How can a small helical protein grip a surface made of strands and loops? This site on dTDP-4-dehydrorhamnose 3,5-epimerase mixes exposed backbone groups, nonpolar side chains and charges of both signs. A binder has to cover the nonpolar parts while replacing the hydrogen bonds that the polar parts would otherwise make with water.

Target sequence: MKSEIEGVIVRYLKQYNDDRGWLVELFRQDEIGSGVCPVMSYVSLTRPGIVRGPHEHKDQTDLFCFIGPSTFRLYLWDNRKESSTFGNSIKLDLGEDRWAAVIVPPGVVHGYKNIGSRDGLVYNAANRLYAGEGRNEPVDEIRHEDDTNSPFKIEN

Starting minibinder, 71 residues: MNYSDLTPEEREEVRQALEREVDENPEKYAAGTKQTAANALYNVSKKLGVTVLTAGEAEELIDYIMELFKR

The two are predicted to dock like this:
């Protein structure tokens, strides 16, 4: 039985194939719901067995795209005390075997582990600029991996 | 539109549309993989305008399509 987290959206992505290769739309504004308005993006490479996060944002929504290489285990925890799903957690295995974009709202703690045998890529389309306009604002990131007492652990 | 807002009857219509998509397009879905199921879900969701799913709803529909591939 899978837990739910209010506001987390999973969008499985279509792989368009032809003789040249493939194409995937990572998102369309008219398909991802109001209030999810990406304004920047980045991609990161993560080696096998390596974890990124857990992190949390006060105001930022992430749109994480997992289209391979490799497979990532995405961990989510609802840390919003006012949420009807407060305290719920989800694990999803996403990447080269099934492509997905996941919308992660503020207050949902998130991290992912490369559980495959190859270097993997994760794309993110965030609705806030990192460090704000001109990089003149504090970074909206709470880093839970630095807290030894954190209940948000990524382990096997 | 949110899949969560559908009635049980409307959710059954989504499942029936998935079944038709798979049955009527065997060449599209011959590989029978999870990515192939994702393609089927995307195609039907787009046709019906039901593109917003929770994690649990998305997994349930993928599992349903994977069962359709086994028939």

All structures and outcomes here are computed, and none is measured. At the start, the binder's helix 2 lies against target residues Y12 to Q15, the following loop pairs with the backbone of target V10, and helix 3 meets target E4, Y12 and R98. Each variant is made from, and compared with, the best design so far, called the parent sequence. All changes are in the binder.

## Variant 1: F69L

Would F69L be preferred over the starting design for engaging the target?

Result: Yes, it is predicted to bind far better, and becomes the parent sequence. Neither phenylalanine nor leucine at this helix 3 position keeps a contact with the target, so the effect is presumably indirect. Elsewhere, binder Y42 gains packing against target R11 and L13, and binder S45 hydrogen-bonds to R11, while binder A38 eases away from target Y12.

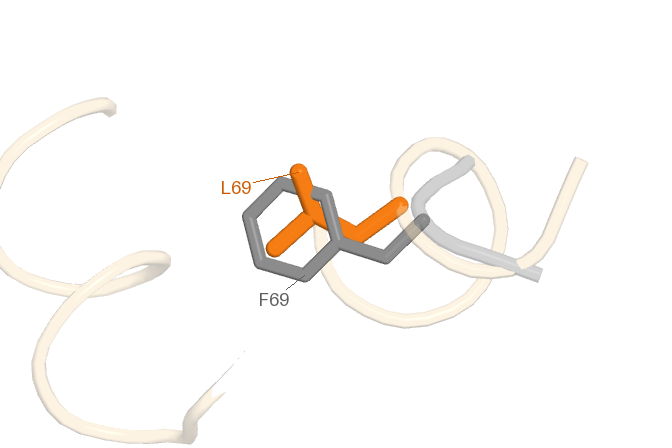
F69L, with the old side chain gray and the new one orange; target residues, blue in close-ups, are too distant to appear here. Each close-up shows one of several predicted models, with close polar atoms joined by dashes; a bond that most other predictions lack is treated as absent in the text.

## Variant 2: A38V+L53Y+E57Y

With A38V+L53Y+E57Y, is binding tightened or loosened?

Result: Greatly loosened, according to the prediction. In the parent sequence, A38 in helix 2 grazes target Y12 and L13, loop residue L53 pairs with target V10, and E57 in helix 3 skims target E4. All three become bulkier, but the variant cannot be placed reliably, and no single change can be blamed.

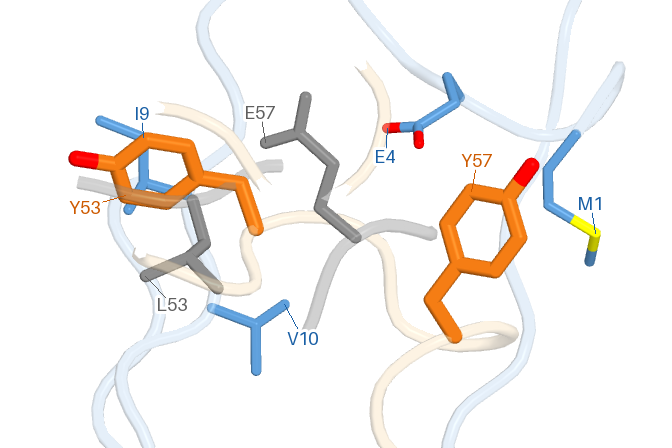
L53Y and E57Y, with target M1, E4, I9 and V10.

## Variant 3: L41E+E59A+E60D

What is the binding consequence of L41E+E59A+E60D?

Result: Sharply reduced predicted binding. In helix 3, binder E59 hydrogen-bonds to target Y12, rests against L92 and forms a salt bridge with R98, whereas alanine only brushes Y12. L41E puts a charge in helix 2 near that same ring, and position 60 has no lasting contact either way. Losing the E59 contacts is a plausible cause, though it is not isolated.

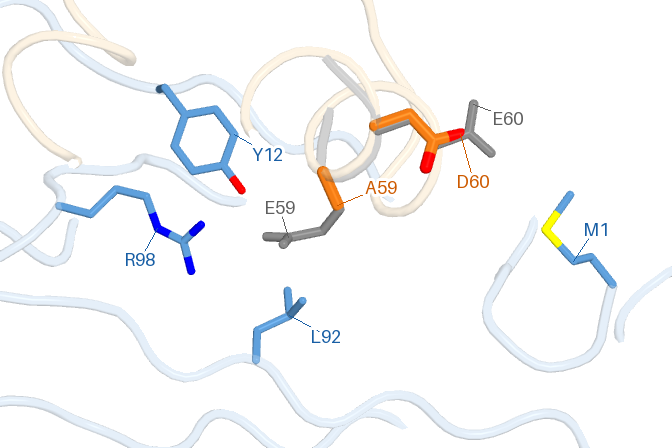
E59A and E60D, with target M1, Y12, L92 and R98.

## Variant 4: E59P

Would E59P be preferred over the parent sequence?

Result: No, the parent sequence is predicted to bind far better. Proline removes the carboxylate that engages target Y12 and R98, and it lacks the backbone NH that a helix normally uses. Either loss could explain why no dependable bound arrangement emerges.

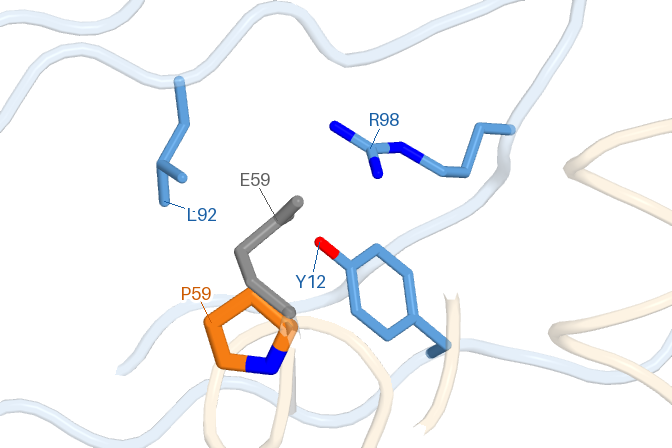
E59P laid onto the earlier design's pose, with target Y12, L92 and R98.

## Variant 5: L41F

Does L41F tighten or loosen binding?

Result: It loosens it, as modelled. Leucine in helix 2 hardly reaches target Y12, while phenylalanine packs against it, as binder A38 and L53 now do too. However, binder Y42 and S45 lose contacts with target R11, and Y42 loses a hydrogen bond to target E25. The extra packing seems not to repay those losses.

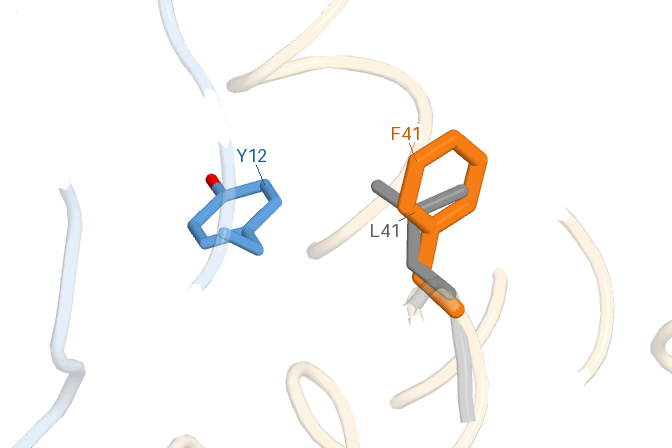
L41F beside target Y12.

## Variant 6: K34Y

What does K34Y do to binding?

Result: Predicted binding is reduced. The loop lysine lies against target R98, but tyrosine settles on target D93 and the binder shifts. Binder Q35 finds new hydrogen bonds to D93 and R98 while giving up contacts with target L13, Q15 and D97, apparently a poor exchange.

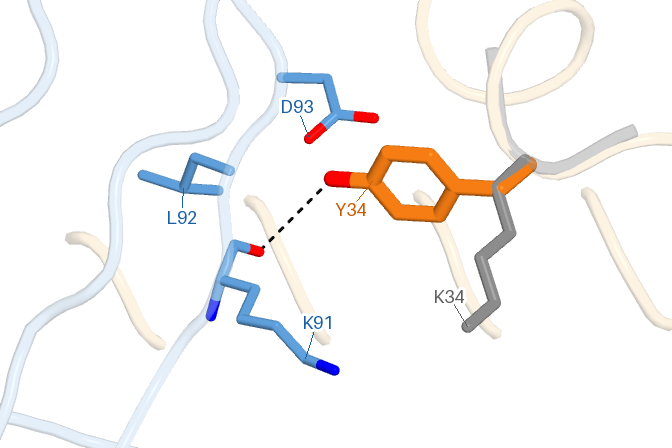
K34Y, with the old binder laid onto the new pose, near target K91, L92 and D93.

## Variant 7: A38Q

Would A38Q engage the target better than the parent sequence does?

Result: No, its computed binding is far worse. Alanine sits on helix 2 just within reach of target Y12 and L13. Glutamine may be too large for that space, although there is no trustworthy model of its contacts to confirm this.

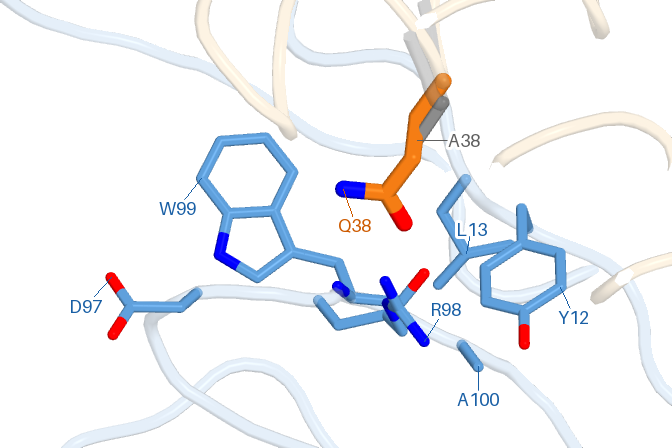
A38Q, with target Y12, L13 and D97 to A100.

## Variant 8: N43D

With N43D, is binding tightened or loosened?

Result: Tightened, by the look of the prediction, and N43D joins the parent sequence. Asparagine in helix 2 lies against target K14 and hydrogen-bonds to it. Aspartate, nearly the same shape, keeps the packing and forms a salt bridge, which probably explains the gain. Binder K46 also gains a hydrogen bond to target Y16, though binder K28 now brings a like charge near K14.

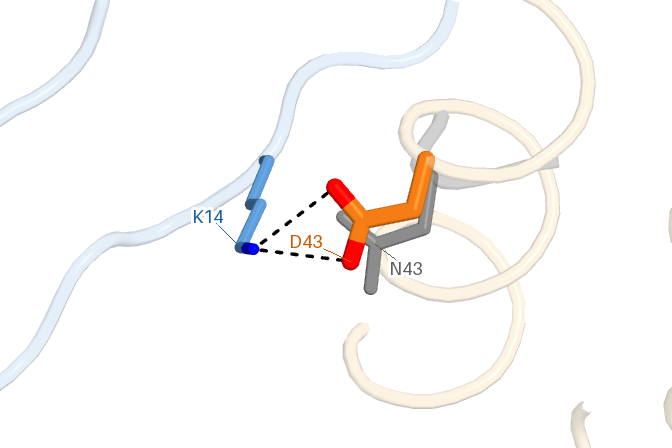
N43D beside target K14.

## Variant 9: L53N

What is the binding consequence of L53N?

Result: Greatly reduced binding is predicted. This loop position keeps its backbone hydrogen bond to target V10, and asparagine even adds contact with target I9. Farther off, binder Y42 loses its packing on target R11 and L13. The local contacts do not explain the drop; perhaps a nonpolar side chain helps set the loop against the binder's helices.

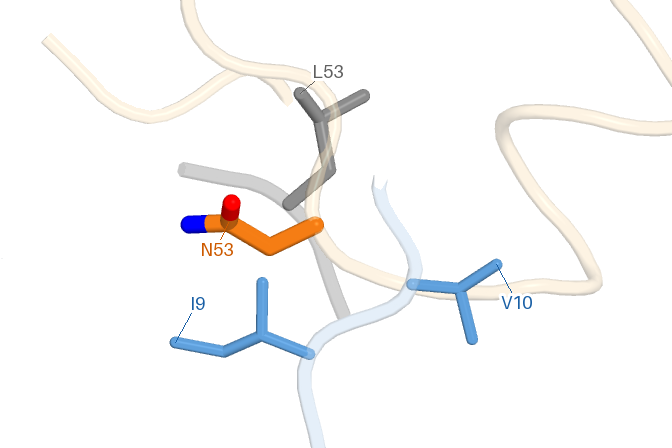
L53N, with target I9 and V10.

## Variant 10: K34E+Q35W+T54N

Would K34E+Q35W+T54N be preferred over the parent sequence?

Result: No, the parent sequence is expected to bind far better. Its K34 touches target R98, its T54 hydrogen-bonds to target E4, and its Q35, in helix 2, bonds to the backbone of target L13 and W99. Tryptophan cannot reproduce glutamine's paired donor and acceptor, but with three changes and no reliable placement, the cause remains open.

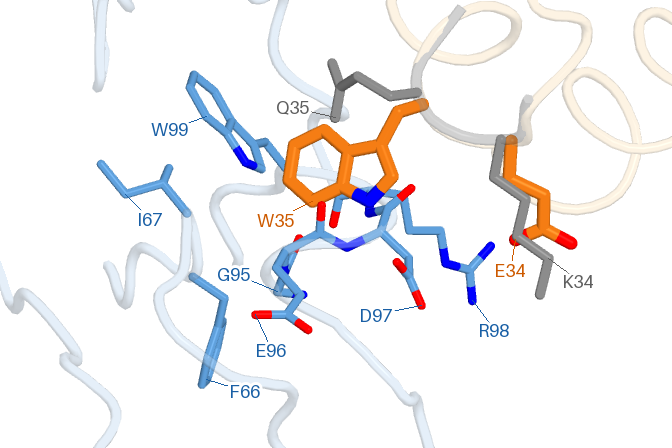
Q35W and K34E laid onto the earlier design's pose, with target F66, I67 and G95 to W99.

## Variant 11: G32K+K34G+K46V

Does G32K+K34G+K46V tighten or loosen binding?

Result: It tightens predicted binding, and all three changes are carried forward. Loop position 32 has no stable target contact before or after. G34 only skims target D97 and R98, where lysine packs against R98, and V46 in helix 2 trades the hydrogen bond to target Y16 for light contact with R11 and E31. Meanwhile binder Y42 gains a hydrogen bond to target E31, and binder I62 reaches R98. Smaller side chains may let the helices seat better, but no one change can take the credit.

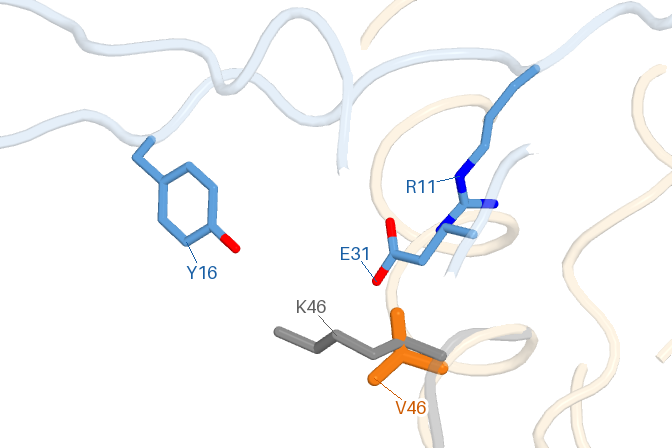
K46V, with target R11, Y16 and E31.

## Variant 12: I62L

How does I62L affect binding?

Result: Predicted binding is essentially unaltered, and the parent sequence keeps I62. Both isomers pack from helix 3 against target Y12 and R98, suggesting that the position of the branch matters little here.

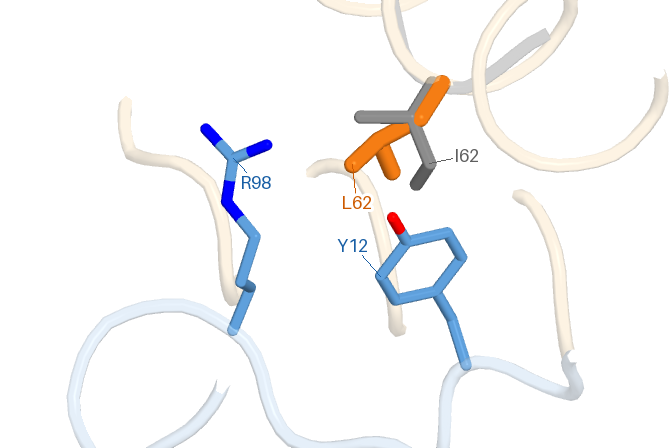
I62L, with target Y12 and R98.

## Variant 13: Q35I+D43N+E57R

Would Q35I+D43N+E57R be favored over the parent sequence?

Result: No, it is predicted to bind far worse. Isoleucine still touches target Q15 and W99 but loses the hydrogen bonds that binder Q35 makes to the target backbone. D43N turns the salt bridge with target K14 back into a hydrogen bond, and binder R57 reaches target M1. Undoing the favorable N43D probably contributes, as may the loss of glutamine's amide.

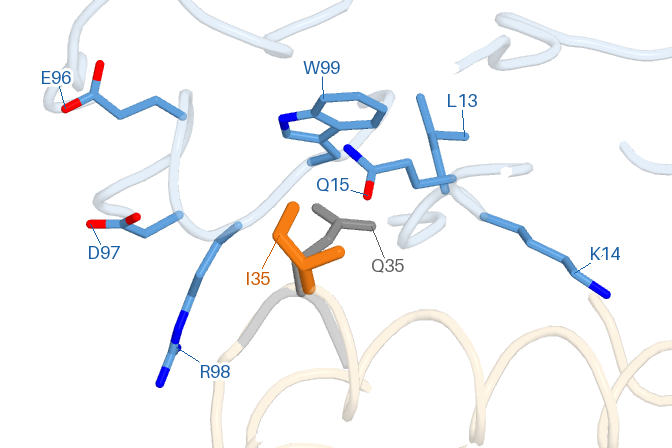
Q35I, with target L13 to Q15 and E96 to W99.

## Variant 14: A58P

With A58P, is binding tightened or loosened?

Result: Much loosened, as computed. Alanine in helix 3 fits against target V10 and Y12, and proline retains only Y12. Binder Y42 also loses its contacts with target R11, L13 and E25. Proline may distort the helix enough to unsettle the neighboring part of the interface.

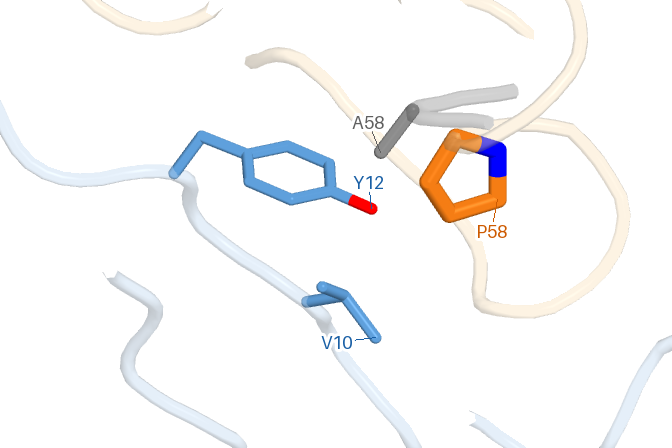
A58P, with target V10 and Y12.

## Variant 15: G34Q

What is the binding consequence of G34Q?

Result: Reduced binding, in the prediction. The loop glycine lightly touches target D97 and R98, whereas glutamine finds no lasting partner, and binder I62 loses its packing on R98. Glycine's small size or backbone freedom may help that packing form.

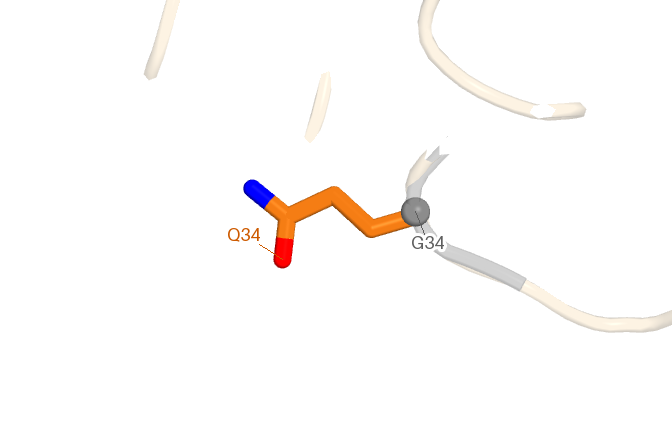
G34Q, with the old binder laid onto the new pose and no target residue near enough to draw.

## Variant 16: Q35S+G56D+E59D

Would Q35S+G56D+E59D be preferred for engaging the target?

Result: No, the parent sequence has far better predicted binding. Serine keeps none of the contacts of binder Q35. In helix 3, G56 offers a backbone hydrogen bond to target E4, while aspartate sets a negative charge beside that acid. Binder E59, which by now pairs with target K2, keeps that salt bridge as aspartate and adds a hydrogen bond to target Y12. The first two changes therefore look the likelier causes.

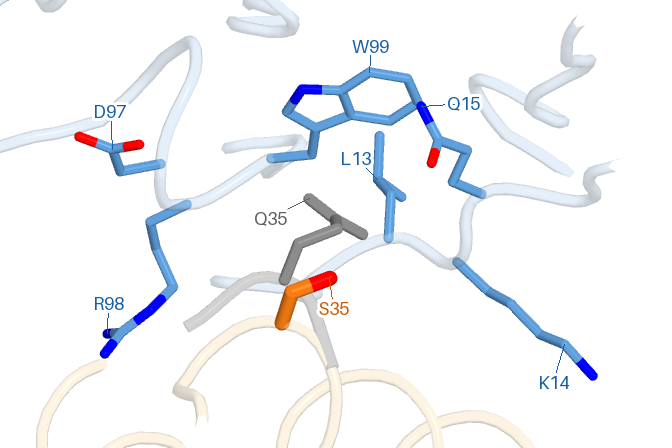
Q35S, with target L13 to Q15 and D97 to W99.

## Variant 17: G34R

Does G34R tighten or loosen binding?

Result: It is expected to loosen it. Arginine lies against target R98, which glycine only grazes, but binder I62 loses R98 and binder A38 loses target Y12. As with glutamine, a side chain here seems to cost packing elsewhere.

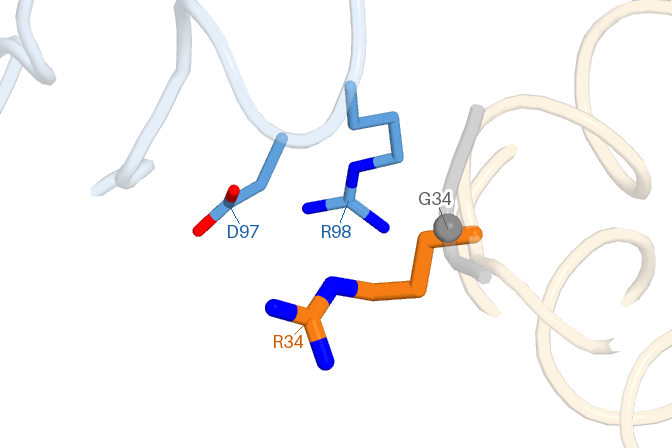
G34R, with target D97 and R98.

## Variant 18: L53M

What does L53M do to binding?

Result: Computed binding is about the same, so L53 stays. Both residues hold the backbone hydrogen bond to target V10. Since asparagine also holds it yet fares far worse, nonpolar character appears to matter at this loop position.

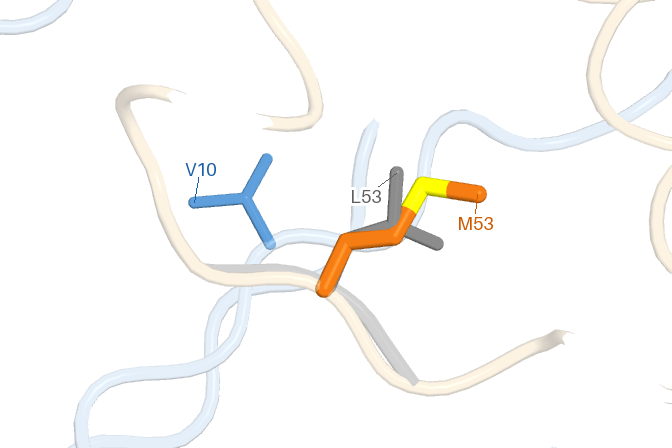
L53M beside target V10.

## What this target wants from a binder

The best design carries G32K+K34G+N43D+K46V+F69L and is predicted to bind far better than the start, with a confidently modelled interface.

Final sequence: MNYSDLTPEEREEVRQALEREVDENPEKYAAKTGQTAANALYDVSVKLGVTVLTAGEAEELIDYIMELLKR

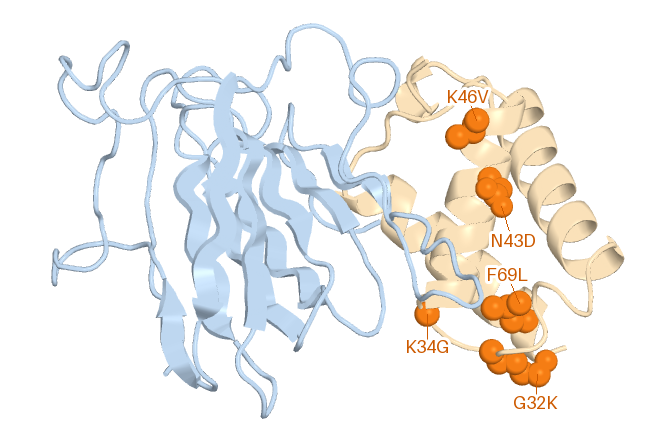
The final complex, with the target pale blue, the binder pale orange and side chains that differ from the start as orange spheres.

Along the binder's helix 2, the predictions favor well-matched polar groups: glutamine at 35 to bond with the backbone of target L13 and W99, and aspartate at 43 to pair with target K14. Binder Y42 spans target R11, L13, K14, E25 and E31, supported by binder N39 and S45. These three are never varied, but several poorer variants lose Y42 contacts.

Around target V10 and Y12, the predictions favor nonpolar binder residues of suitable size: alanine at 38 and 58, leucine or methionine at 53, and isoleucine or leucine at 62. Glycine is preferred to glutamine or arginine at 34, and glutamate at 59 finds a positive partner in target K2 or R98. Leucine is strongly favored over phenylalanine at 69, so positions away from the interface deserve attention too.

The predictions argue against proline at 58 or 59, extra bulk at 34, 38 or 41, and asparagine at 53. Replacing binder Q35 or placing an acid beside target E4 also looks risky, though both are seen only alongside other changes. A new contact is worth judging by what it displaces across the rest of the interface.